# Stepwise mutation of a minibinder against a probable nicotinate-nucleotide adenylyltransferase

The starting design is a helical, 79-residue minibinder that rests its second and third helices against a probable nicotinate-nucleotide adenylyltransferase from unclassified Elusimicrobiota. All structures and binding outcomes here are computed predictions, with no measurements behind them.

Target, possibly a single domain: MRIGIFGGSFDPVHCGHIHLAERMLKAHSLARVYFVPVKRSPFKSSSPLASAKDRLAMLNLALAGHPAFMVSSCELQRPAPSYTAHTVRFFRQKFPGAELCLMMGKDALRQFGKWKNSDFIRKECRLISIPRIGGISSSKIRARLASGRALPKKNLPGTVERYALKRKIY

Starting binder: MTLKELYENWDDYTDKIREFIKKEFPGIDPEDALKVFKAQLKNFLNGDGQSFEEFIEAFIKDEKEAKEAYKKFLELFKK

Computed backbone of the complex, before any changes:
């Protein structure tokens, strides 16, 4: 069984993330794609704006119609800093016989050799290059939600939009 | 009642669950919540995804209130 591991801030998750996961599911014959939200940094404006709990809630809402897409809170339940090797170990323990596929952007792959525990990760995982998500951006979605403007339906699932507006997340 | 029995009899409890969601989770549309609760319960029972407790608690910021809400959810189906 092949399992994709898709890390990101998901602030919020949007249709670009879902479409990318659908493409990778097909292209690599994955049985599952696990969306793994990163832990919020206690520092600066580079941290996700939505809380860890709200990002989990939005993921669960977005993925409810996608039976092959799952959410894992494993990075959020560990003390900072969160290392990819710990996430890989979590998935190895959960799925001992699975082929783990770590979904990474090209920039991250170019720098992967410098990562702590890169040898362990390379031993346990297949590394899958993912393209940049074009046309849909979490920052543009956050700006439009903050202004109260409606979003095109193709950008954000209706369940996520309703939740974000009702909770006044952005 | 077990979480498996709740899932198998879900339609019998939708009104109870909807009213509970309105009271305890004011930040989510009750019909959206009903669908996602059922979907996540199915995933949990199949050994996939988050624990159902973690899933429910994600909708409430305060940790004490979140755990209390989960206990109240389970109490809806006792006896």
């Amino acid at each position: 069984m092949r399992i994709g591991i898709f890390g990101g801030s998901f602030d919020p998750v949007h249709c670009g993330h879902i479409h990318l996961a659908e493409r990778m599911l097909k292209a690599h014959s994955l049985a599952r794609v696990y969306f793994v939200p990163v832990k919020r940094s206690p520092f600066k404006s580079s941290s996700p704006l939505a809380s860890a709990k709200d990002r989990l809630a939005m993921l669960n809402l977005a993925l409810a119609g996608h039976p092959a897409f799952m959410v894992s809170s494993c990075e959020l339940q560990r003390p900072a800093p969160s290392y990819t090797a710990h996430t890989v170990r979590f998935f190895r323990q959960k799925f001992p016989g699975a082929e783990l596929c770590l979904m990474m952007g090209k920039d991250a792959l170019r720098q992967f050799g410098k990562w702590k525990n890169s040898d362990f990760i390379r031993k346990e995982c297949r590394l899958i290059s993912i393209p940049r998500i074009g046309g849909i951006s979490s920052s543009k979605i956050r700006a439009r939600l903050a202004s109260g403007r409606a979003l095109p339906k193709k950008n954000l699932p209706g369940t996520v939009e309703r939740y974000a507006l009702k909770r006044k997340i952005y | 009642m077990t979480l498996k029995e709740l899932y198998e009899n879900w339609d019998d409890y939708t009104d109870k669950i909807r009213e509970f969601i309105k009271k305890e989770f004011p930040g989510i549309d009750p019909e959206d919540a009903l669908k996602v609760f059922k979907a996540q319960l199915k995933n949990f029972l199949n050994g996939d995804g988050q624990s159902f407790e973690e899933f429910i608690e994600a909708f409430i910021k305060d940790e004490k209130e979140a755990k209390e809400a989960y206990k109240k959810f389970l109490e809806l189906f006792k006896k």

Binder Val36, Ala39, Phe55, Ala58 and Phe59 cover the target helix spanning Leu56 to Ala64. Around them, binder Asp32, Asp48 and Glu63 form salt bridges with target Arg162, Arg32 and Lys53, respectively. Each step makes one mutation in the template, the best design so far.

## 1. I60V

Owing to I60V, the complex is predicted to weaken. The shorter loop residue keeps its backbone hydrogen bond to target Lys53. Elsewhere some contacts form, but binder Gln40 loses its hydrogen bond to target Asn60 and binder Phe59 leaves target Tyr163, suggesting an indirect cost.

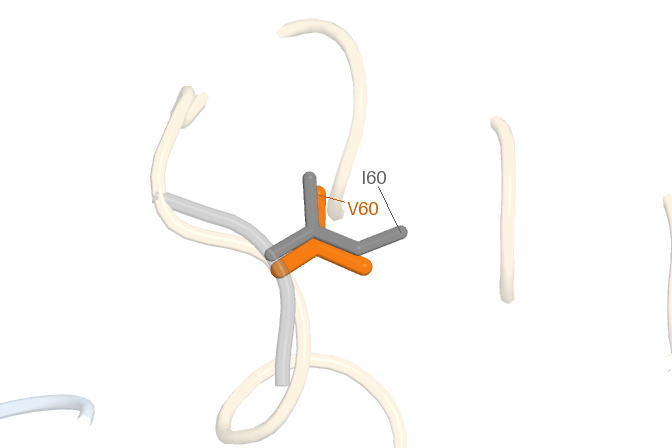
Binder mutation I60V, with the old side chain gray and the new orange; target residues, blue in the close-ups, are too distant to appear here. Here and below, any dashes link polar atoms that lie close in one sampled model; the description keeps to bonds found in a majority of the models.

## 2. D32L

With D32L in place, the binder appears to fall far below the template in predicted binding. Asp32, on helix 2, lies against target Thr159 and pairs with target Arg162. Leucine cannot supply that negative charge, and no reliable pose emerges.

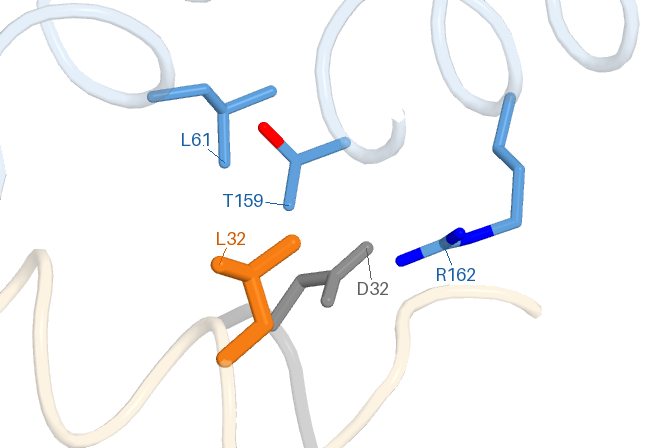
D32L beside target Leu61, Thr159 and Arg162.

## 3. F59M

According to the model, F59M likely diminishes binding. On helix 3, phenylalanine touches target Ala57 and Tyr163, whereas methionine retains only Ala57. Binder Val36 also leaves target Ala64. The broad ring probably bridges this surface better than a flexible chain.

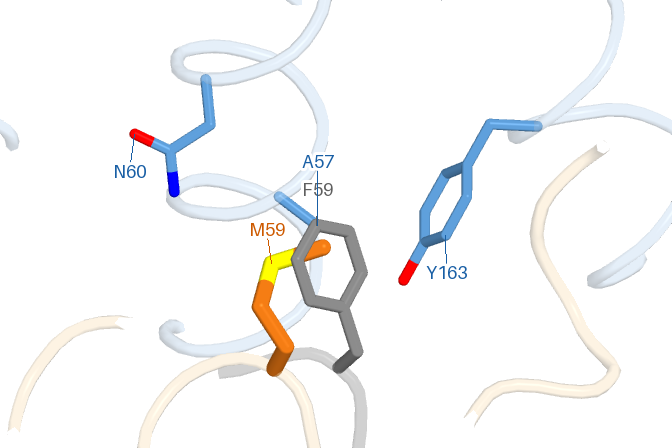
F59M with target Ala57, Asn60 and Tyr163.

## 4. E63R

Owing to E63R, the modelled complex weakens. Glu63, on helix 4, forms a salt bridge with target Lys53. Arginine, which shares the lysine's charge, finds no lasting partner, and binder Phe59 loses touch with target Tyr163.

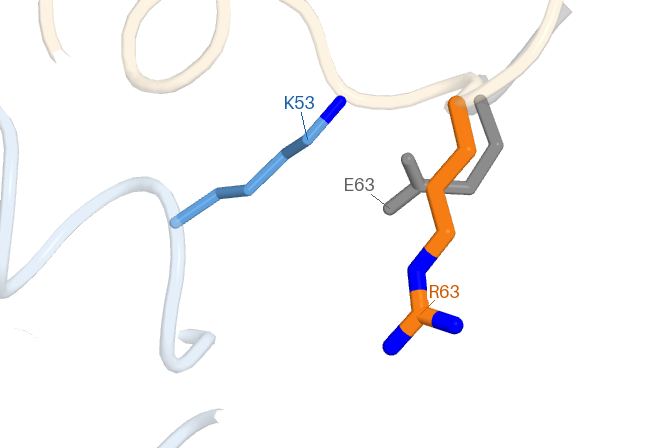
E63R near target Lys53.

## 5. D48Y

With D48Y in place, the binder appears to match the template's predicted binding. This loop position gives up its salt bridge to target Arg32 but still rests on target Met70. Binder Phe59 and Glu63 also lose their respective contacts with target Tyr163 and Lys53, so the contacts do not explain the even result.

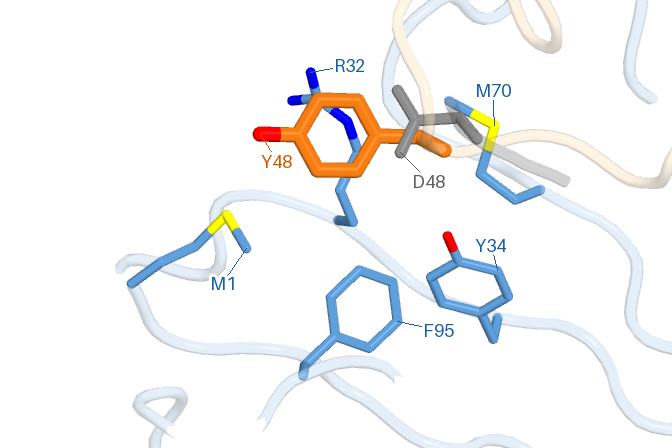
D48Y among target Arg32, Tyr34, Met70 and Phe95.

## 6. D12K

From what the model says, D12K likely enhances binding, and the variant becomes the template. Neither side chain at this helix 1 position holds a target contact. Hydrogen bonds appear from the binder's Pro26 backbone to target Lys166 and from binder Asp48 to target Tyr34. Any benefit of the charge reversal is presumably indirect.

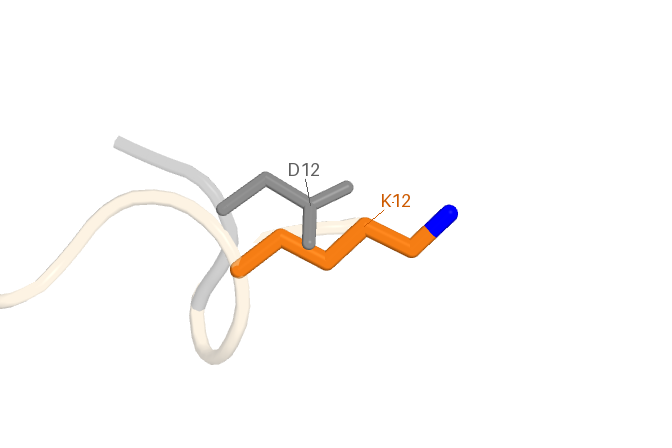
D12K, with no target residue near enough to draw.

## 7. I60V

Owing to I60V, now alongside Lys12, predicted binding changes little. The backbone hydrogen bond to target Lys53 persists, and this time no other contacts are lost. The cost of valine thus seems to depend on the surrounding design.

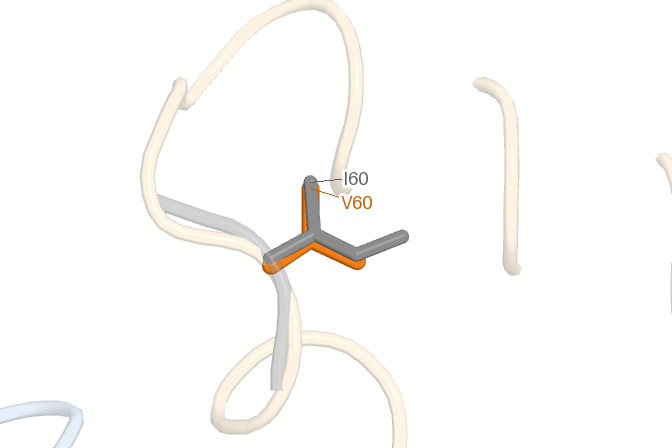
I60V, with no target residue within drawing range.

## 8. I60Y

With I60Y in place, the binder is predicted to underperform the template. Tyrosine loses the backbone bond to target Lys53 and only grazes target Leu56 and Ser73. The pose shifts, perhaps to accommodate the ring. Binder Glu54 gains a salt bridge to target Lys94, but helix 2 loses contacts with target Asn60 and Ala64.

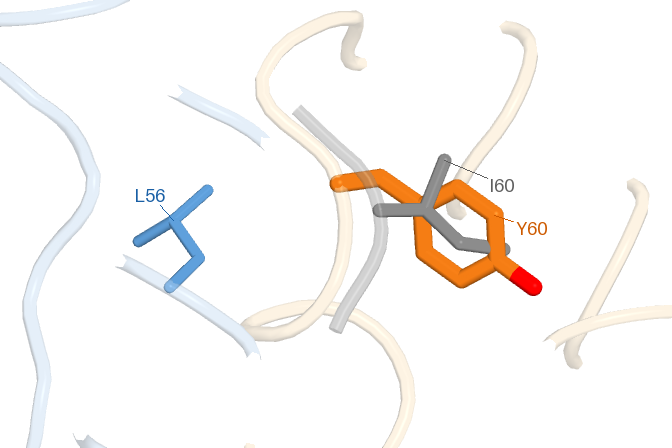
I60Y near target Leu56, with the earlier binder superposed on the new pose.

## 9. I28W

According to the model, I28W likely diminishes binding sharply. In the template, this loop isoleucine nestles against target Leu61 and Tyr163. The variant cannot be placed with confidence, possibly because the indole is too large for that space.

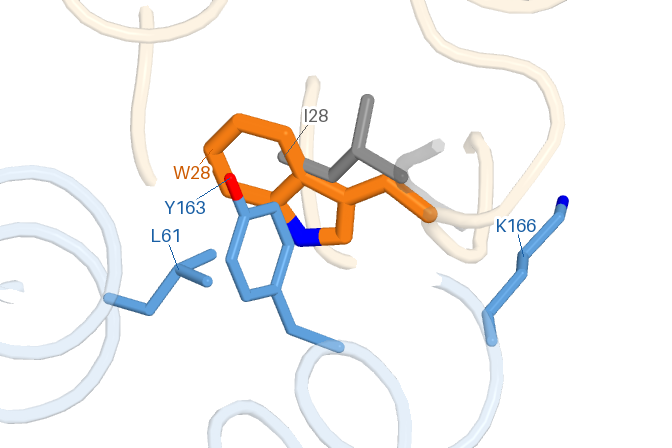
I28W overlaid on the earlier pose, with target Leu61, Tyr163 and Lys166.

## 10. E57K

Owing to E57K, the complex is expected to be neither stronger nor weaker. This helix 3 residue bonds to target Lys53 through its backbone before and after, which probably explains why reversing its charge is tolerated. Binder Gln50 trades packing on target Val71 for a hydrogen bond between their backbones.

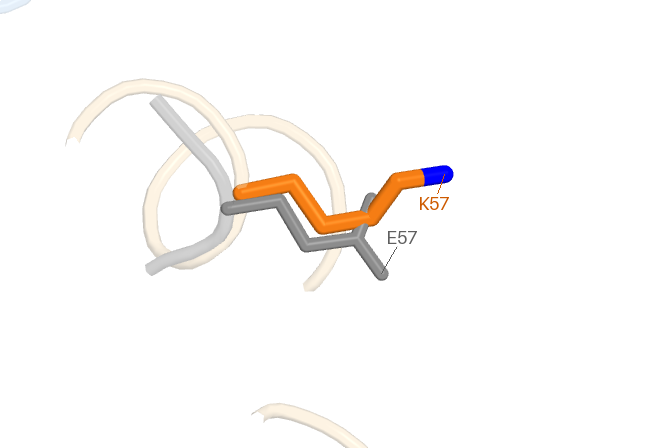
E57K, with no target residue close enough to show.

## 11. D32N

With D32N in place, the binder appears to trail the template badly in predicted binding. Asparagine keeps aspartate's size and remains polar, yet yields no dependable pose. Together with D32L, this points to the charge pairing with target Arg162 as the requirement.

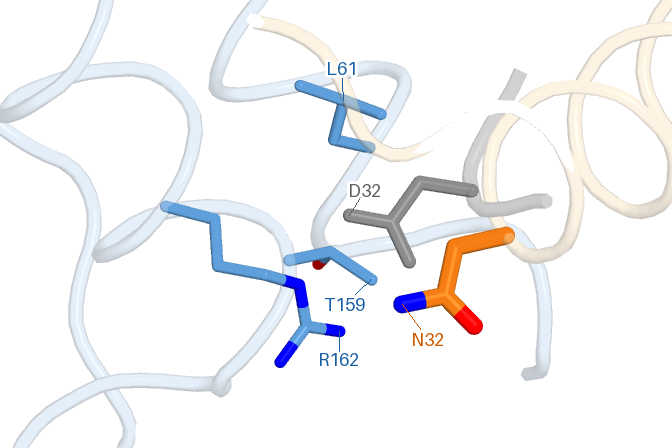
D32N overlaid on the earlier pose, with target Leu61, Thr159 and Arg162.

## 12. D48N

From what the model says, D48N likely has little effect on binding. A hydrogen bond replaces the salt bridge to target Arg32, and packing on target Met70 remains. Bonds to target Tyr34 disappear, while the binder's Gly49 backbone gains one to target Lys94. Charge seems dispensable here.

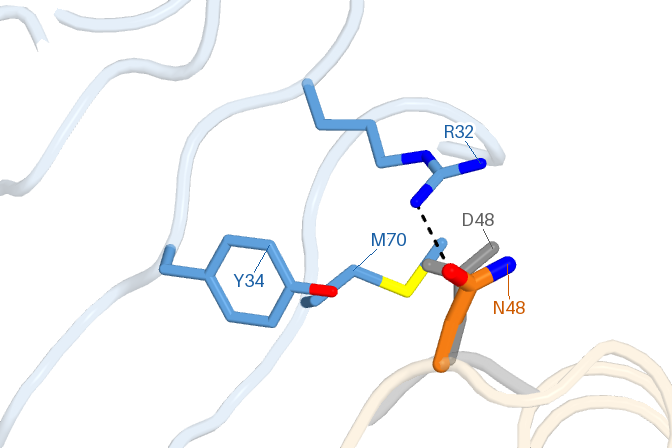
D48N with target Arg32, Tyr34 and Met70.

## 13. N43R

Owing to N43R, the complex is predicted to strengthen, and the mutation is carried forward. Asparagine on helix 2 only touches target Met70. Arginine keeps that contact and hydrogen-bonds to the backbone of target Leu63, His66 and Phe69, where a helix gives way to a loop. Its long reach and guanidinium group suit exposed carbonyls, apparently outweighing lost bonds to target Tyr34.

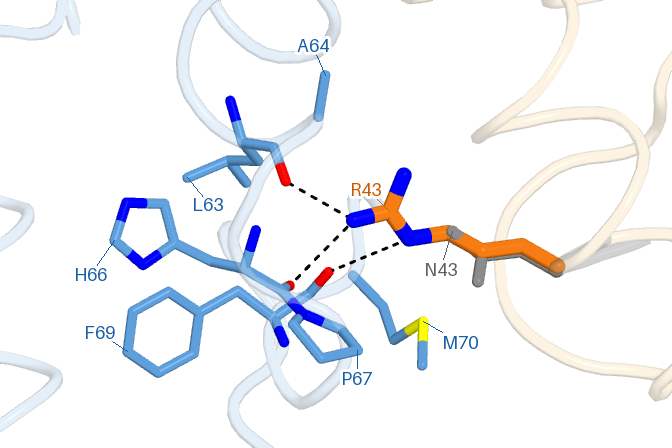
N43R with target Leu63, Ala64, His66, Pro67, Phe69 and Met70.

## 14. F55M

With F55M in place, the binder appears to outbind the template in the model, and replaces it. Both side chains on helix 3 lie against target Asn60. Flexible methionine may let its neighbors settle: binder Ala58 now touches target Ala57, binder Asp48 packs against target Arg32, and the binder's Gly49 backbone regains its bond to target Tyr34.

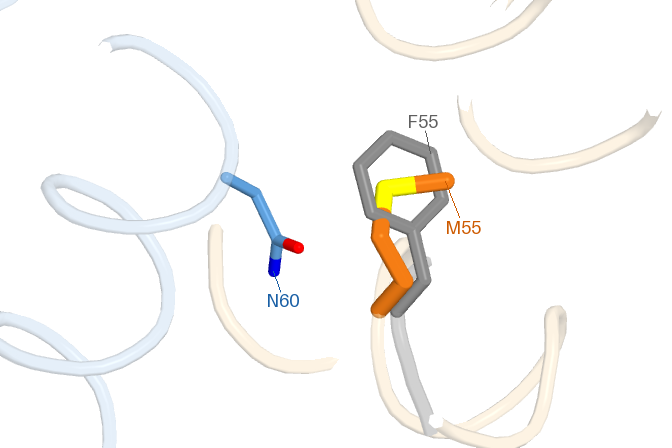
F55M beside target Asn60.

## 15. E63W

According to the model, E63W likely diminishes binding greatly. Tryptophan leans on target Lys53 but cannot form a salt bridge. Binder Val36 and Gln40 also lose their packing on target Ala64 and Asn60, respectively, suggesting that the disturbance reaches the interface's center.

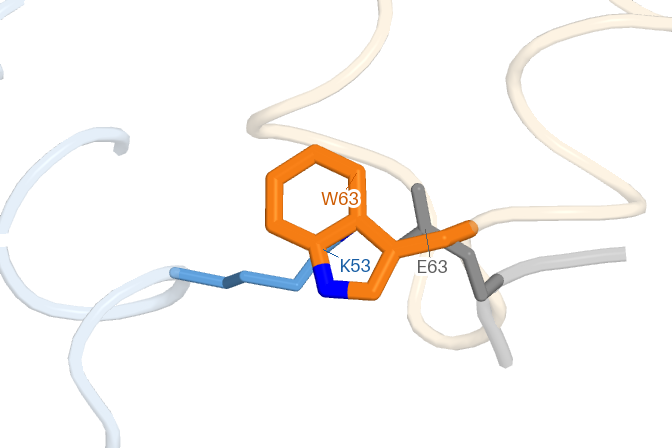
E63W beside target Lys53.

## 16. E63M

Owing to E63M, the predicted complex weakens severely. Methionine is closer to glutamate in size but has no charge to offer target Lys53, and no convincing pose results. Every replacement tried here fares worse, consistent with a preference for an acid.

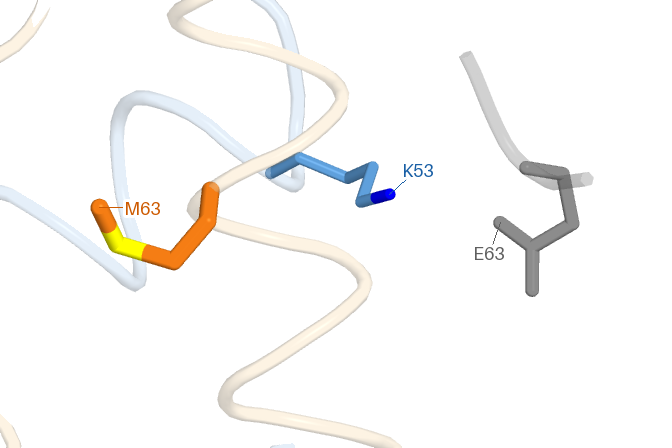
E63M overlaid on the earlier pose, with target Lys53.

## 17. A39R

With A39R in place, the binder is predicted to underperform the template by a wide margin. Arginine preserves this helix 2 position's contact with target Ala64 and adds a hydrogen bond to that residue's backbone. However, binder Val36 leaves target Ala64, and binder Asp48 and Gly49 lose contacts too. The larger side chain probably crowds a close fit.

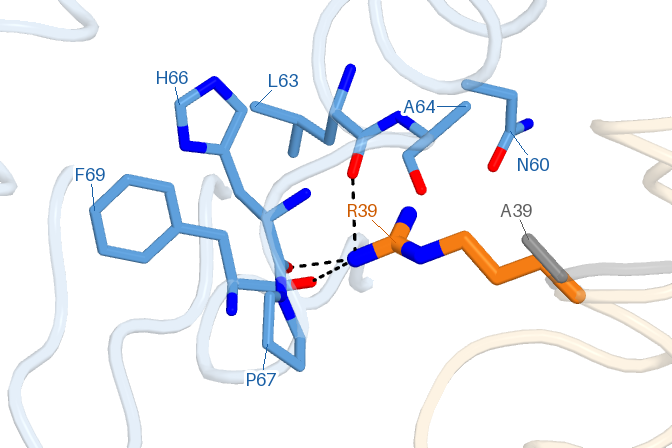
A39R with target Asn60, Leu63, Ala64, His66, Pro67 and Phe69.

## 18. D48Y

From what the model says, D48Y likely leaves binding about the same on this template too. Tyrosine lies against target Arg32, Met70 and Phe95 and bonds through its backbone to target Tyr34. These contacts may offset the lost salt bridge and the lost backbone bonds of binder Gly49 and Gln50. Asp48 is retained.

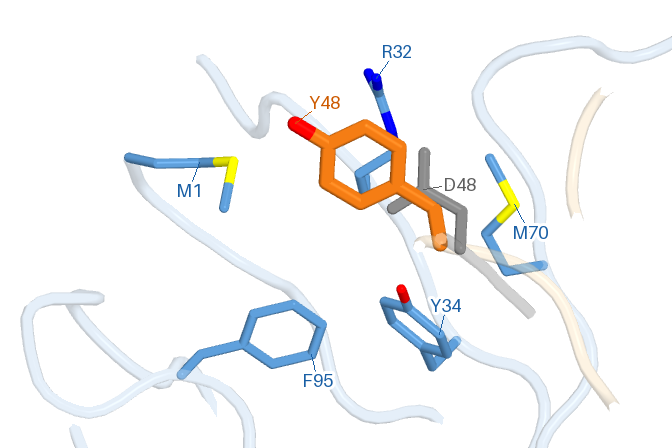
D48Y among target Arg32, Tyr34, Met70 and Phe95.

## The resulting design and the target's preferences

The best design carries D12K, N43R and F55M. Its interface is modelled with confidence, and its predicted binding is far better than that of the starting design.

Final binder: MTLKELYENWDKYTDKIREFIKKEFPGIDPEDALKVFKAQLKRFLNGDGQSFEEMIEAFIKDEKEAKEAYKKFLELFKK

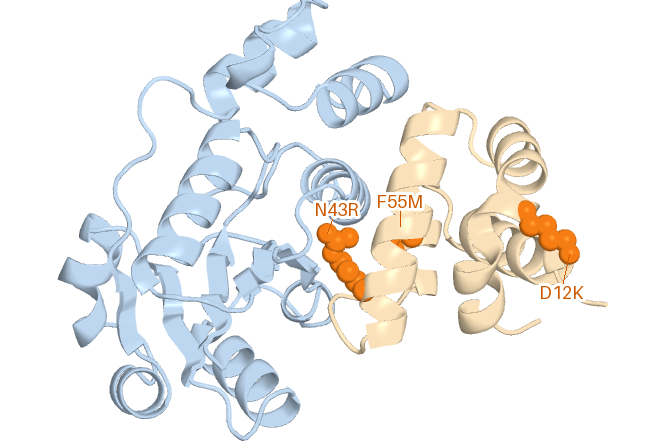
The final complex, with the target pale blue, the binder pale orange and the changed side chains as orange spheres.

The predictions favor close packing over the target helix bearing Ala57, Asn60, Leu61 and Ala64. On the binder, that means a small residue at 39, an aromatic ring at 59, methionine over phenylalanine at 55, and isoleucine at 28 against target Tyr163. Binder Val36 and Gln40 also sit in this core, though neither is varied.

Around the core, the predictions favor acids at binder positions 32 and 63, facing target Arg162 and Lys53, and arginine at 43 to reach the target backbone from Leu63 to Phe69. Lysine at binder position 12 is preferred without a direct contact, while positions 48 and 57 tolerate the changes tried. The changes to avoid are removing the acid at 32 or 63 and adding bulk at 28, 39 or 60.